The target was a 97-residue protein containing a DUF497 domain. Its binding site combined a largely hydrophobic set of strands, the neighbouring loops, the N-terminal segment and the end of the C-terminal helix.

Target sequence: MGILGVRYFMPIEFDAVKNAINVAKHGVDFKVVDAFEWDTAVVVEDTRREYGETRLIALGYIGDRLHVLAFTIRDGNIRPISLRKANSREIRRYAEA

Starting antibody Fv: VH: QVQLVQSGAEVKKPGASVKVSCKASGYTYTFLVMNWMRQAPGQGLEWMGWIFIIFPKEKYADKFQGRVTFTLDTSISTAYMELSRLRSDDTAVYYCARNRPARGALAYWGQGTLVTVSS VL: DVVMTQSPLSLPVTLGQPASISCRSSQSLLDSRGNSLLHWYLQKPGQSPQLLIYKASNRASGVPDRFSGSGSGTDFTLKISRVEAEDVGVYYCMQSLQWPLTFGQGTKLEIK

Backbone model:
């Protein structure tokens, strides 16, 4: 158990229907966000369009694999919007960050 | 280029407080952890704690719990460390530092802020 | 807390000769991906620490190839193949596996 194994983030809340869509589309269950390594993640605000709420994009590890998590923060919870494995371009960007 | 620029040296009396600023620039990513360290004259480095930029989370080393506060002003990309009830043994150079995400190491250090506490 | 022990604490070296610094941790520094979260810094006189080696063996950008790191788990070594005048300062190992972040005591390298 090291610094990377201790989680210092908000609880997770998600809609079961949205999770099922993400599993169908990306093969990844939102439940695994519990293991997301925030202390080594890079995070940016998603400003590509007006969403009505702040959207964030994180690149970070779950286990041995880099993932891309789109999420928002609402009522003290992390709310996943989408979660997928990072592609090779994103892995290179992360390594250079 | 990533840069961390700290506020200037301070001279304080015992019992006072000091607030050190650390302004970040040159980042393409804005949501990271900021660490604070100090180094007493002729001594080694001591971790004081960290603050997460994107969550309302901070952690203080036990030694400083109750005397130190980390804050952020994200509108000007600046982190602050405030140490209260200063003692002469708080005389040190105070550093802010950030990891490079993929490397896990504190790669970016501020220039240091000397705080001298004397009566 | 993870205790980091460096040796030697004082290291006088003749210019052009090799130097070696040891760092031992009180517990393994391996993370779940097999990286040793042990890093080496040089603090030159009057300066802030600068990163030399990260994750035991990787040179940071701009660090000359005469610097190399080795080791895994609990025992680590920093080597300088040929010491130059600009290498003078205090060398620290640091672990980032767990809080609090902890540093070795430092090794003062000086030219004799």
């Amino acid at each position: 158990m090291g610094i990377l194994g201790v989680r210092y983030f908000m609880p997770i809340e998600f809609d079961a229907v949205k999770n099922a869509i993400n599993v169908a589309k990306h093969g990844v269950d939102f439940k695994v966000v519990d293991a997301f390594e925030w202390d080594t993640a890079v995070v940016v605000e998603d400003t590509r369009r007006e969403y009505g709420e702040t959207r964030l994009i994180a690149l970070g590890y779950i286990g041995d694999r880099l993932h891309v998590l789109a999420f928002t923060i609402r009522d003290g919870n992390i709310r996943p919007i989408s979660l997928r494995k990072a592609n090779s371009r994103e892995i290179r960007r992360y390594a250079e960050a | 280029q990533v840069q961390l620029v700290q506020s200037g040296a301070e001279v304080k009396k015992p019992g006072a407080s000091v607030k050190v600023s650390c302004k970040a620039s040159g980042y393409t990513y804005t949501f990271l952890v900021m660490n604070w360290m100090r180094q007493a004259p002729g001594q080694g480095l001591e971790w004081m704690g960290w603050i997460f930029i994107i969550f309302p989370k901070e952690k203080y080393a036990d030694k400083f719990q109750g005397r130190v506060t980390f804050t952020l002003d994200t509108s000007i990309s600046t982190a602050y460390m405030e140490l209260s009830r200063l003692r002469s043994d708080d005389t040190a150079v105070y550093y802010c530092a950030r990891n490079r995400p993929a490397r896990g190491a504190l790669a970016y250090w501020g220039q240091g802020t000397l705080v001298t506490v004397s009566s | 807390d993870v205790v980091m022990t460096q040796s030697p604490l004082s290291l006088p070296v003749t210019l052009g000769q090799p130097a070696s610094i040891s760092c031992r941790s009180s517990q393994s520094l391996l993370d779940s991906r097999g990286n040793s979260l042990l890093h080496w810094y040089l603090q030159k006189p009057g300066q802030s620490p600068q990163l030399l080696i990260y994750k035991a063996s990787n040179r940071a950008s701009g660090v000359p190839d005469r610097f190399s790191g080795s080791g895994s788990g609990t025992d680590f070594t920093l080597k300088i193949s040929r010491v130059e005048a600009e290498d003078v300062g205090v060398y620290y190992c640091m672990q980032s596996l767990q809080w609090p972040l902890t540093f070795g005591q430092g090794t003062k390298l000086e030219i004799k």

All structures and binding effects described here were inferred by computation, not observed in experiments. Binder residues are marked HC (heavy chain) or LC (light chain) and numbered sequentially along each chain; unmarked residues belong to the target. Each mutant was built on the best design so far, called the template.

In the starting model, HC Tyr29 lay against Val42, Val44 and Ala97 and hydrogen-bonded to Arg93, while HC Thr30 paired with Val43 backbone to backbone. HC Phe55 covered a hydrophobic patch, and CDR-H3 met the C-terminal helix. LC Arg33 formed a salt bridge with Glu37, rested on Tyr61 and Asp64, and hydrogen-bonded to the Gly63 backbone.

The LC L37I/S96D mutant was set against the template, and its predicted binding was about the same. Neither side chain at LC position 37 had a stable partner. In CDR-L3, LC Ser96 had only grazed Ile3, whereas aspartate made a salt bridge and a backbone hydrogen bond with Arg7. The pose shifted, however, and HC Arg100 lost its hydrogen bonds to the backbone of Glu96 and Ala97, which may have cancelled the gain. The template was kept.

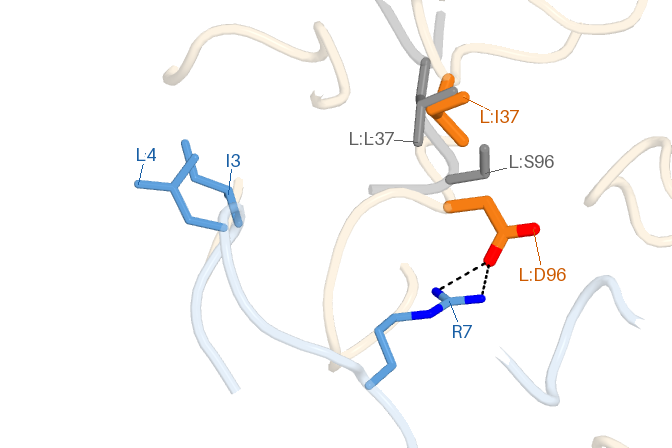
LC S96D and L37I are shown with Ile3, Leu4 and Arg7, with old side chains in gray, new ones in orange and target residues in blue. Here and below, any dashes link polar atoms that lie close in one sampled model; only those that persist from model to model count as bonds in the text.

The HC N99M mutant's modelled binding paralleled the template's. In CDR-H3, HC Asn99 had hydrogen-bonded to the Asp39 backbone; methionine, lacking the amide, only brushed Leu4. HC Leu32 gained packing against Ala41, perhaps offsetting the lost bond. The swap was not adopted.

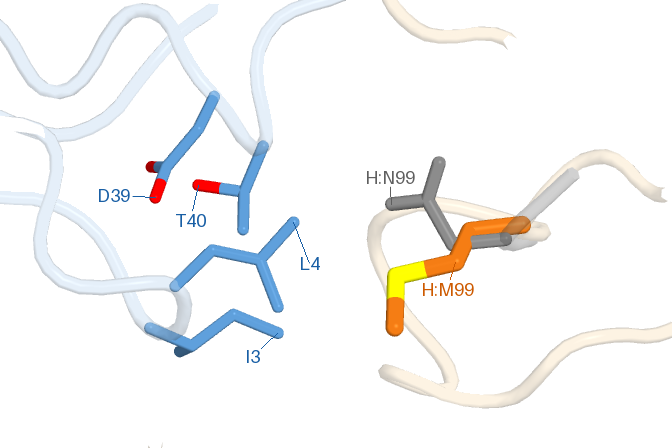
HC N99M is shown with Ile3, Leu4, Asp39 and Thr40.

With HC F31T/LC R33Y made, binding was expected to be far poorer, and the template stayed. HC Phe31 had held no steady contact, while the LC swap removed the charge that paired with Glu37. That loss seemed the likelier cause, but the mutant could not be placed reliably on the target, so its contacts were unknown.

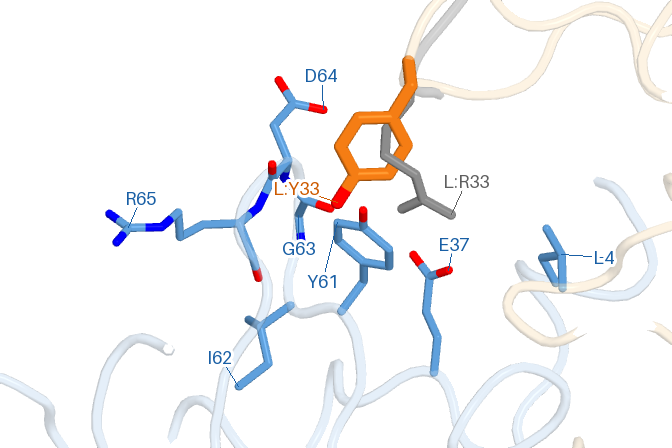
LC R33Y is laid onto the earlier design's pose, near Glu37, Tyr61, Gly63 and Asp64.

Set against the template, HC Y29I/F31D was computed to be an inferior binder and was dropped. Isoleucine at HC position 29 just reached Val42, giving up the tyrosine's broad packing and its bond to Arg93. HC position 31 made no lasting contact before or after. The shorter, branched isoleucine probably could not span strand and helix, though the swaps were not separated.

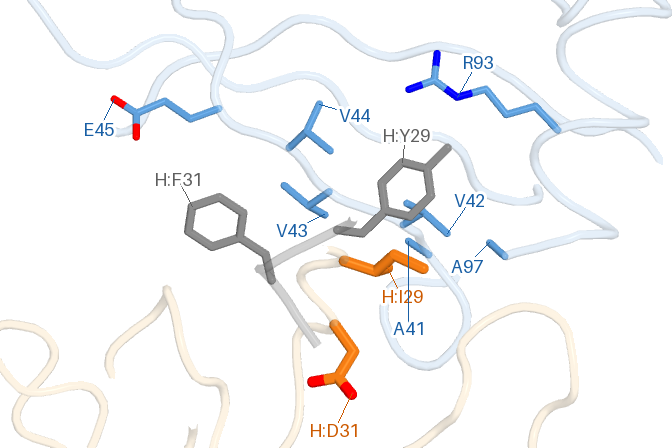
HC Y29I and F31D are shown with Val42, Val44, Arg93 and Ala97.

The HC Y29A/V33R mutant underperformed the template in predicted binding and was set aside. HC Val33 had scarcely met Asp39, and arginine added packing, a salt bridge and a hydrogen bond to that residue's backbone. But HC Ala29 only skimmed Val43 and Val44, the pose moved, and HC Asn99 lost its own bond to Asp39. The new charge pair apparently did not make up for these losses.

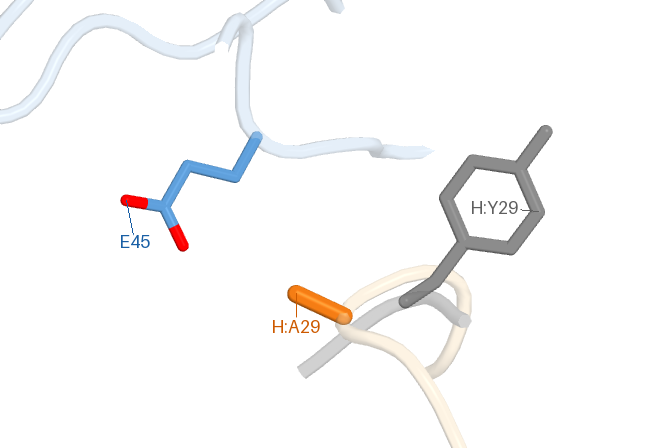
HC Y29A is shown near Glu45, with the old binder laid onto the new pose.

With HC F55Y/LC S96T, binding was predicted to be comparable, leaving the template unchanged. In CDR-H2, HC Phe55 had covered Met10, Trp38, Ile73 and Ile78. Tyrosine kept Met10 and Ile73 but exchanged the others for packing and a hydrogen bond at the backbone of Gly76, plausibly an even trade. LC Thr96 stayed at the margin, grazing Gly2 and Ile3.

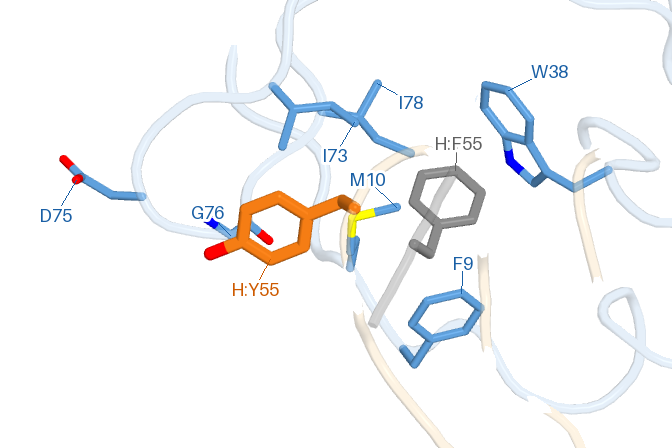
HC F55Y is shown among Met10, Trp38, Ile73, Gly76 and Ile78.

The LC R33K/Q98N mutant was compared with the template, and its predicted binding was far inferior. No dependable pose emerged, and both swaps were discarded. LC Gln98 had made only glancing contact with Gly2 and Ile3. Lysine preserved the charge at LC position 33, so arginine's flat guanidinium group and richer hydrogen bonding may also have mattered, although the second swap could have contributed.

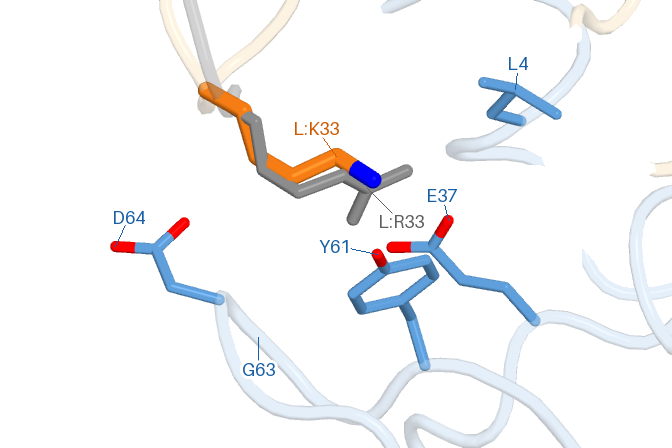
LC R33K is laid onto the earlier design's pose, beside Glu37, Tyr61, Gly63 and Asp64.

The HC F55I/LC W99Y mutant outperformed the template in modelled binding. HC Ile55 let go of Trp38 but retained Met10, Ile73 and Ile78, suitable partners for an aliphatic side chain. In CDR-L3, LC Trp99 had rested on Ile3; tyrosine instead lay against Arg7 and Tyr8 and hydrogen-bonded to Asp39. In the shifted pose, HC Val33 packed against Asp39, and HC Lys57 left Tyr8 to bond with the Phe9 backbone. Neither swap could be credited alone, and both entered the template.

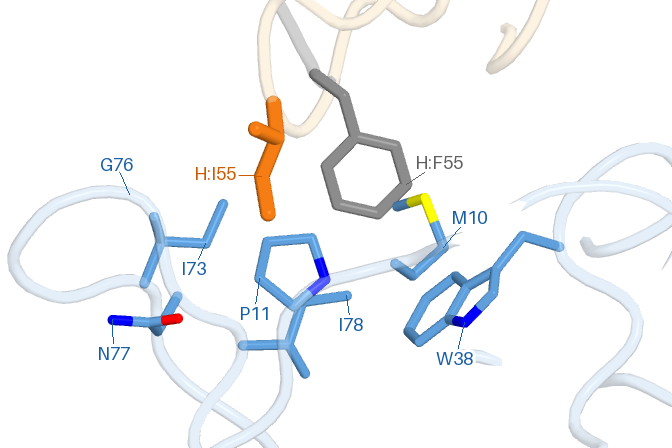
HC F55I is shown among Met10, Pro11, Trp38, Ile73 and Ile78.

With HC T30S/I55R made, binding was expected to be far poorer, so neither swap was kept. HC Ser30 preserved the backbone pairing with Val43. HC Arg55 reached Met10, Pro11 and Gly76, bonding to the glycine's backbone, but abandoned Ile73 and Ile78. HC Lys57 also lost its bond to Phe9. A charged group was probably a poor match for the greasy isoleucine patch.

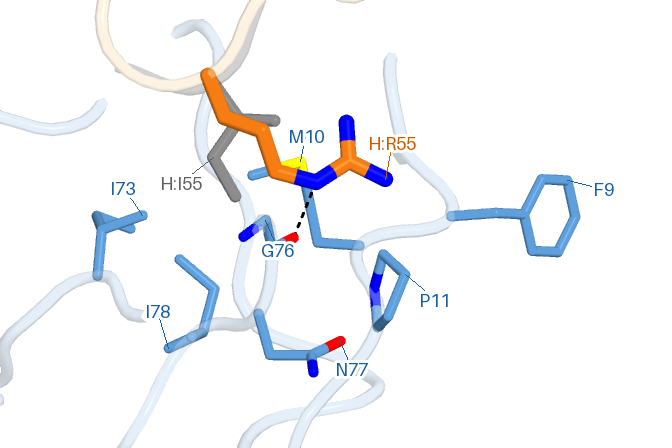
HC I55R is shown with Met10, Pro11, Ile73, Gly76 and Ile78.

Weighed against the template, HC F52W/LC S96N was inferior in predicted binding and was dropped. The larger ring at HC position 52 kept Tyr8, Met10 and Trp38 but lost Asp39, as did HC Val33. LC Ser96 had by then acquired a backbone hydrogen bond with Arg7, whereas asparagine held no stable contact. Either loss could have accounted for the decline.

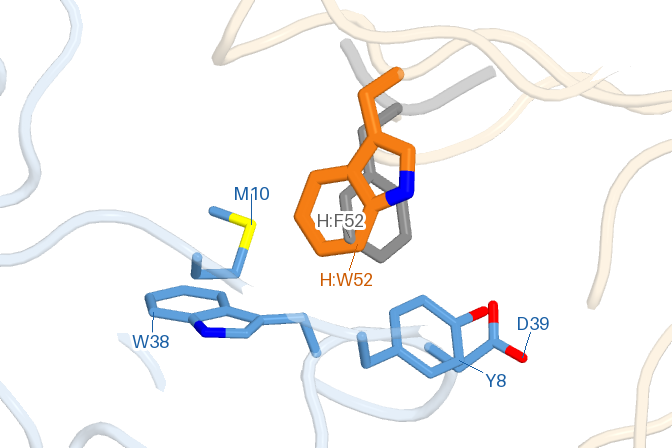
HC F52W is shown with Tyr8, Met10, Trp38 and Asp39.

The HC V33F/R103Y mutant's computed binding surpassed the template's. In CDR-H1, HC Val33 had packed only against Asp39, while phenylalanine extended to Met10 and Trp38 as well. HC Lys57 gained Met10, though HC Arg100 loosened its hold on Glu96 and Ala97. Neither residue at HC position 103 engaged the target steadily. Fuller burial of hydrophobic surface was a plausible explanation, but an indirect effect from CDR-H3 could not be excluded. This mutant became the template.

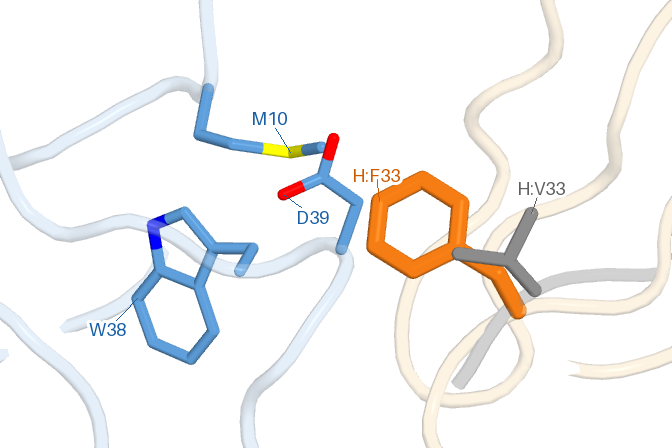
HC V33F is shown with Met10, Trp38 and Asp39.

With LC R33M alone, binding was predicted to be far poorer. Methionine still lay against Asp64 but lost the Glu37 salt bridge, the Gly63 hydrogen bond and the Tyr61 packing. The pose shifted, and HC Phe33 came away from Met10. This swap isolated the CDR-L1 arginine and suggested that a long side chain was not enough without its charged, hydrogen-bonding tip. Arginine was retained.

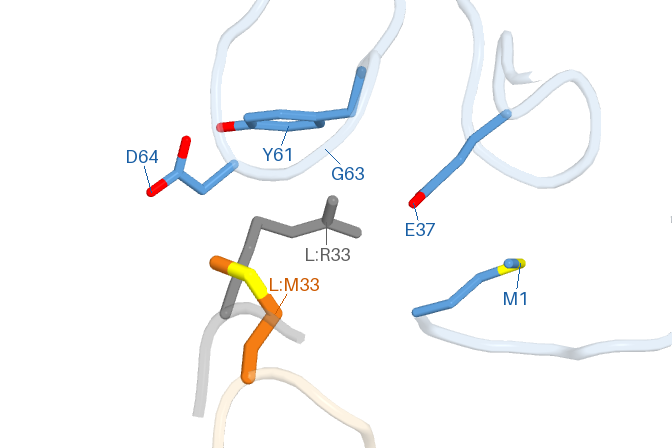
LC R33M is shown with Met1, Glu37, Tyr61, Gly63 and Asp64.

The LC S32D mutant was set against the template, and its modelled binding was inferior. LC Ser32 had sat lightly beside Leu4, Gly63 and Asp64. Aspartate placed a negative charge near Glu37, and the likely repulsion may have unsettled the wider interface, since HC Phe33 and HC Lys57 both lost Met10. Serine stayed.

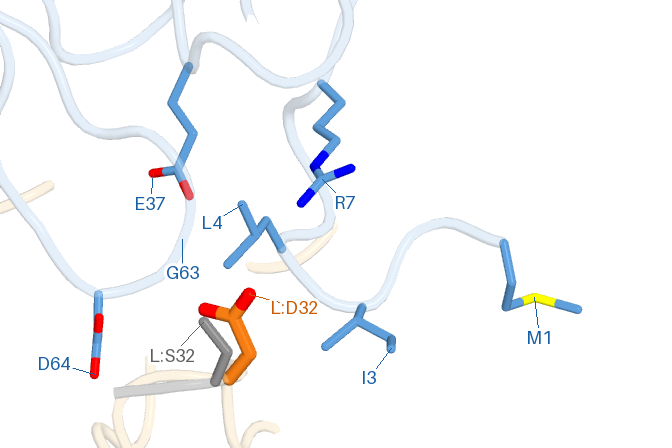
LC S32D is shown near Leu4, Glu37, Gly63 and Asp64.

The HC F33V/LC R33F mutant fell far short of the template in predicted binding and was discarded. The restored HC Val33 had no consistent partner, and LC Phe33 met Met1 in place of the arginine's network around Glu37. As the pose moved, HC Phe52 lost Trp38 and HC Ile55 lost Ile78. Hydrophobic packing and charge pairing appeared to have suffered together.

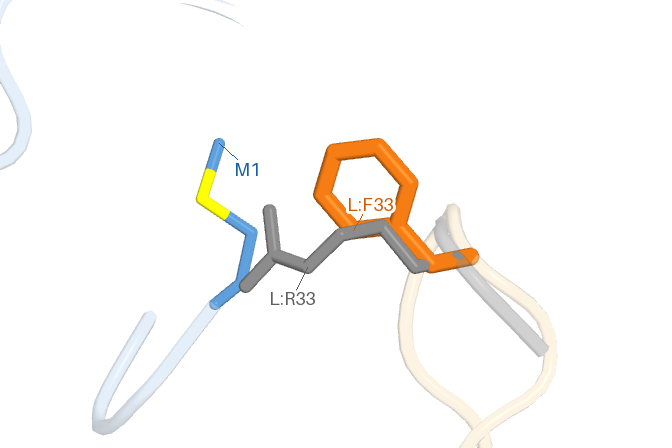
LC R33F is shown near Met1, with the old binder laid onto the new pose.

With HC Y29F/LC Y99F made, binding was expected to be far poorer, and the template stood. Each swap removed just a hydroxyl. HC Tyr29 had been packed against Val44 and Ala97, but phenylalanine only skimmed Val42 through Val44. LC Phe99 lost the Asp39 hydrogen bond and left Arg7 and Tyr8 for faint contact with Gly5 and Val6. The pose shifted, suggesting that one or both hydroxyls helped seat the rings.

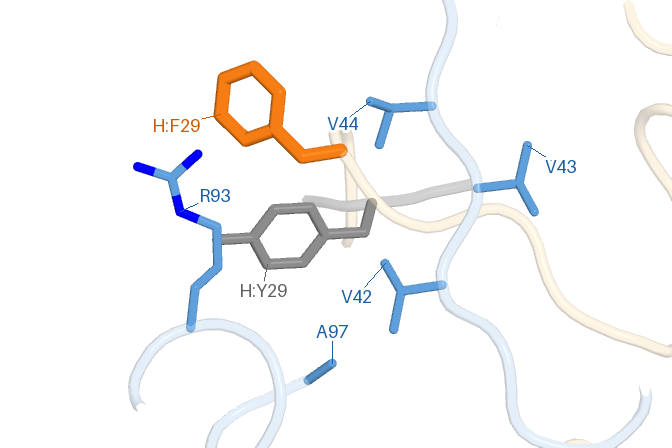
HC Y29F is shown with Val42, Val43, Val44, Arg93 and Ala97.

Compared with the template, HC W50F/LC R33I was computed to be a far inferior binder and was not pursued. In an altered pose, the smaller ring at HC position 50 contacted Val6 instead of Tyr8, and LC Ile33 kept only Asp64. The latter resembled LC R33M, so losing arginine might have sufficed, leaving the cost of the HC swap uncertain.

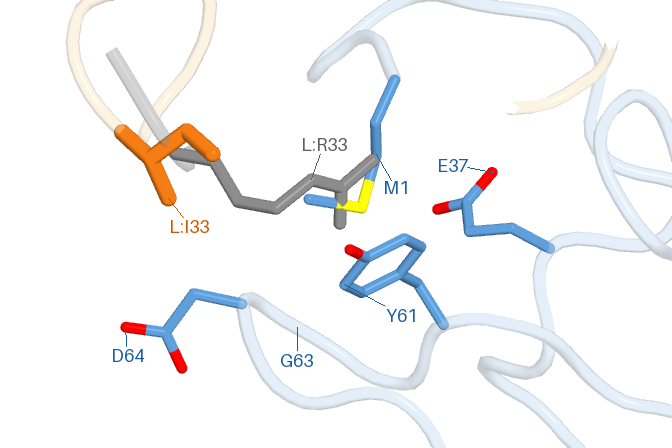
LC R33I is shown with Met1, Glu37, Tyr61, Gly63 and Asp64.

The HC N99M mutant, rebuilt on the current template, outperformed it in predicted binding and replaced it. Methionine again gave up the hydrogen bond to the Asp39 backbone, and now grazed Asp39 and Thr40. Elsewhere, HC Tyr29 gained packing against Arg93 and HC Phe33 against Tyr8. Methionine's own contacts did not explain the gain. Because the same swap had been neutral in the starting design, its benefit probably depended on the swaps adopted since.

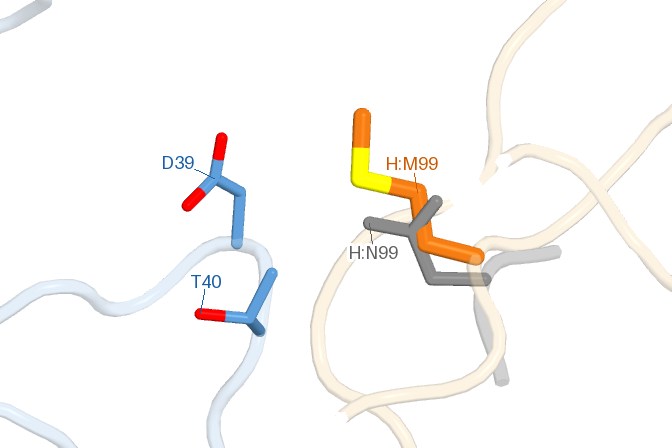
HC N99M is shown beside Asp39 and Thr40.

With HC F52Y/LC Y99W, binding was predicted to be far poorer, and the template was kept. HC Phe52 had nestled against Met10, Trp38 and Ile78, whereas tyrosine met Val6. LC Trp99 surrendered Arg7, Tyr8 and Asp39 for slight contact with Ile3 and Val6, and the shifted pose drew HC Phe33 off Tyr8 and Met10. A hydroxyl in the hydrophobic patch, the loss of one beside Asp39, or both may have been responsible.

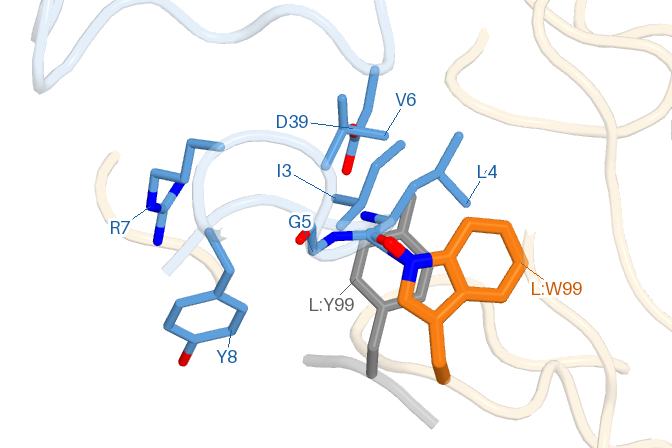
LC Y99W is shown with Ile3, Val6, Arg7, Tyr8 and Asp39.

The best design overall carried HC V33F/F55I/N99M/R103Y and LC W99Y. Its predicted binding was far better than that of the starting design, and its interface was modelled with confidence.

Final sequence: VH: QVQLVQSGAEVKKPGASVKVSCKASGYTYTFLFMNWMRQAPGQGLEWMGWIFIIIPKEKYADKFQGRVTFTLDTSISTAYMELSRLRSDDTAVYYCARMRPAYGALAYWGQGTLVTVSS VL: DVVMTQSPLSLPVTLGQPASISCRSSQSLLDSRGNSLLHWYLQKPGQSPQLLIYKASNRASGVPDRFSGSGSGTDFTLKISRVEAEDVGVYYCMQSLQYPLTFGQGTKLEIK

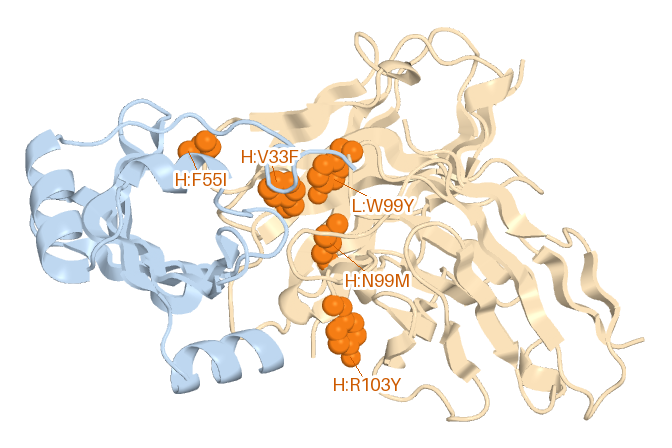
The whole final complex is shown with the target in pale blue, the binder in pale orange and the side chains that differ from the start as orange spheres.

Taken together, the predictions favored a hydrophobic centre flanked by specific polar contacts. In the centre, HC Phe33, HC Trp50 and HC Phe52 spread aromatic rings over Tyr8, Met10 and Trp38, while HC Ile55 covered Ile73 and Ile78. At the edge, the clearest preference was for arginine at LC position 33, facing Glu37 and the Gly63 loop; every mutant that replaced it fared far worse. Tyrosine was favored at HC position 29, linking the valine-rich strand to Arg93 beside the backbone pairing of HC Thr30, and at LC position 99, linking Arg7 and Tyr8 to Asp39. Methionine at HC position 99 helped only in the later template.

The predictions disfavored an acidic residue at LC position 32, close to Glu37. With less certainty, because these swaps came in pairs, they also argued against shrinking HC Tyr29, putting a charge at HC position 55, enlarging or hydroxylating HC Phe52, and removing the hydroxyls from HC Tyr29 and LC Tyr99. New salt bridges brought no predicted gain in mutants that also lost existing packing and hydrogen bonds.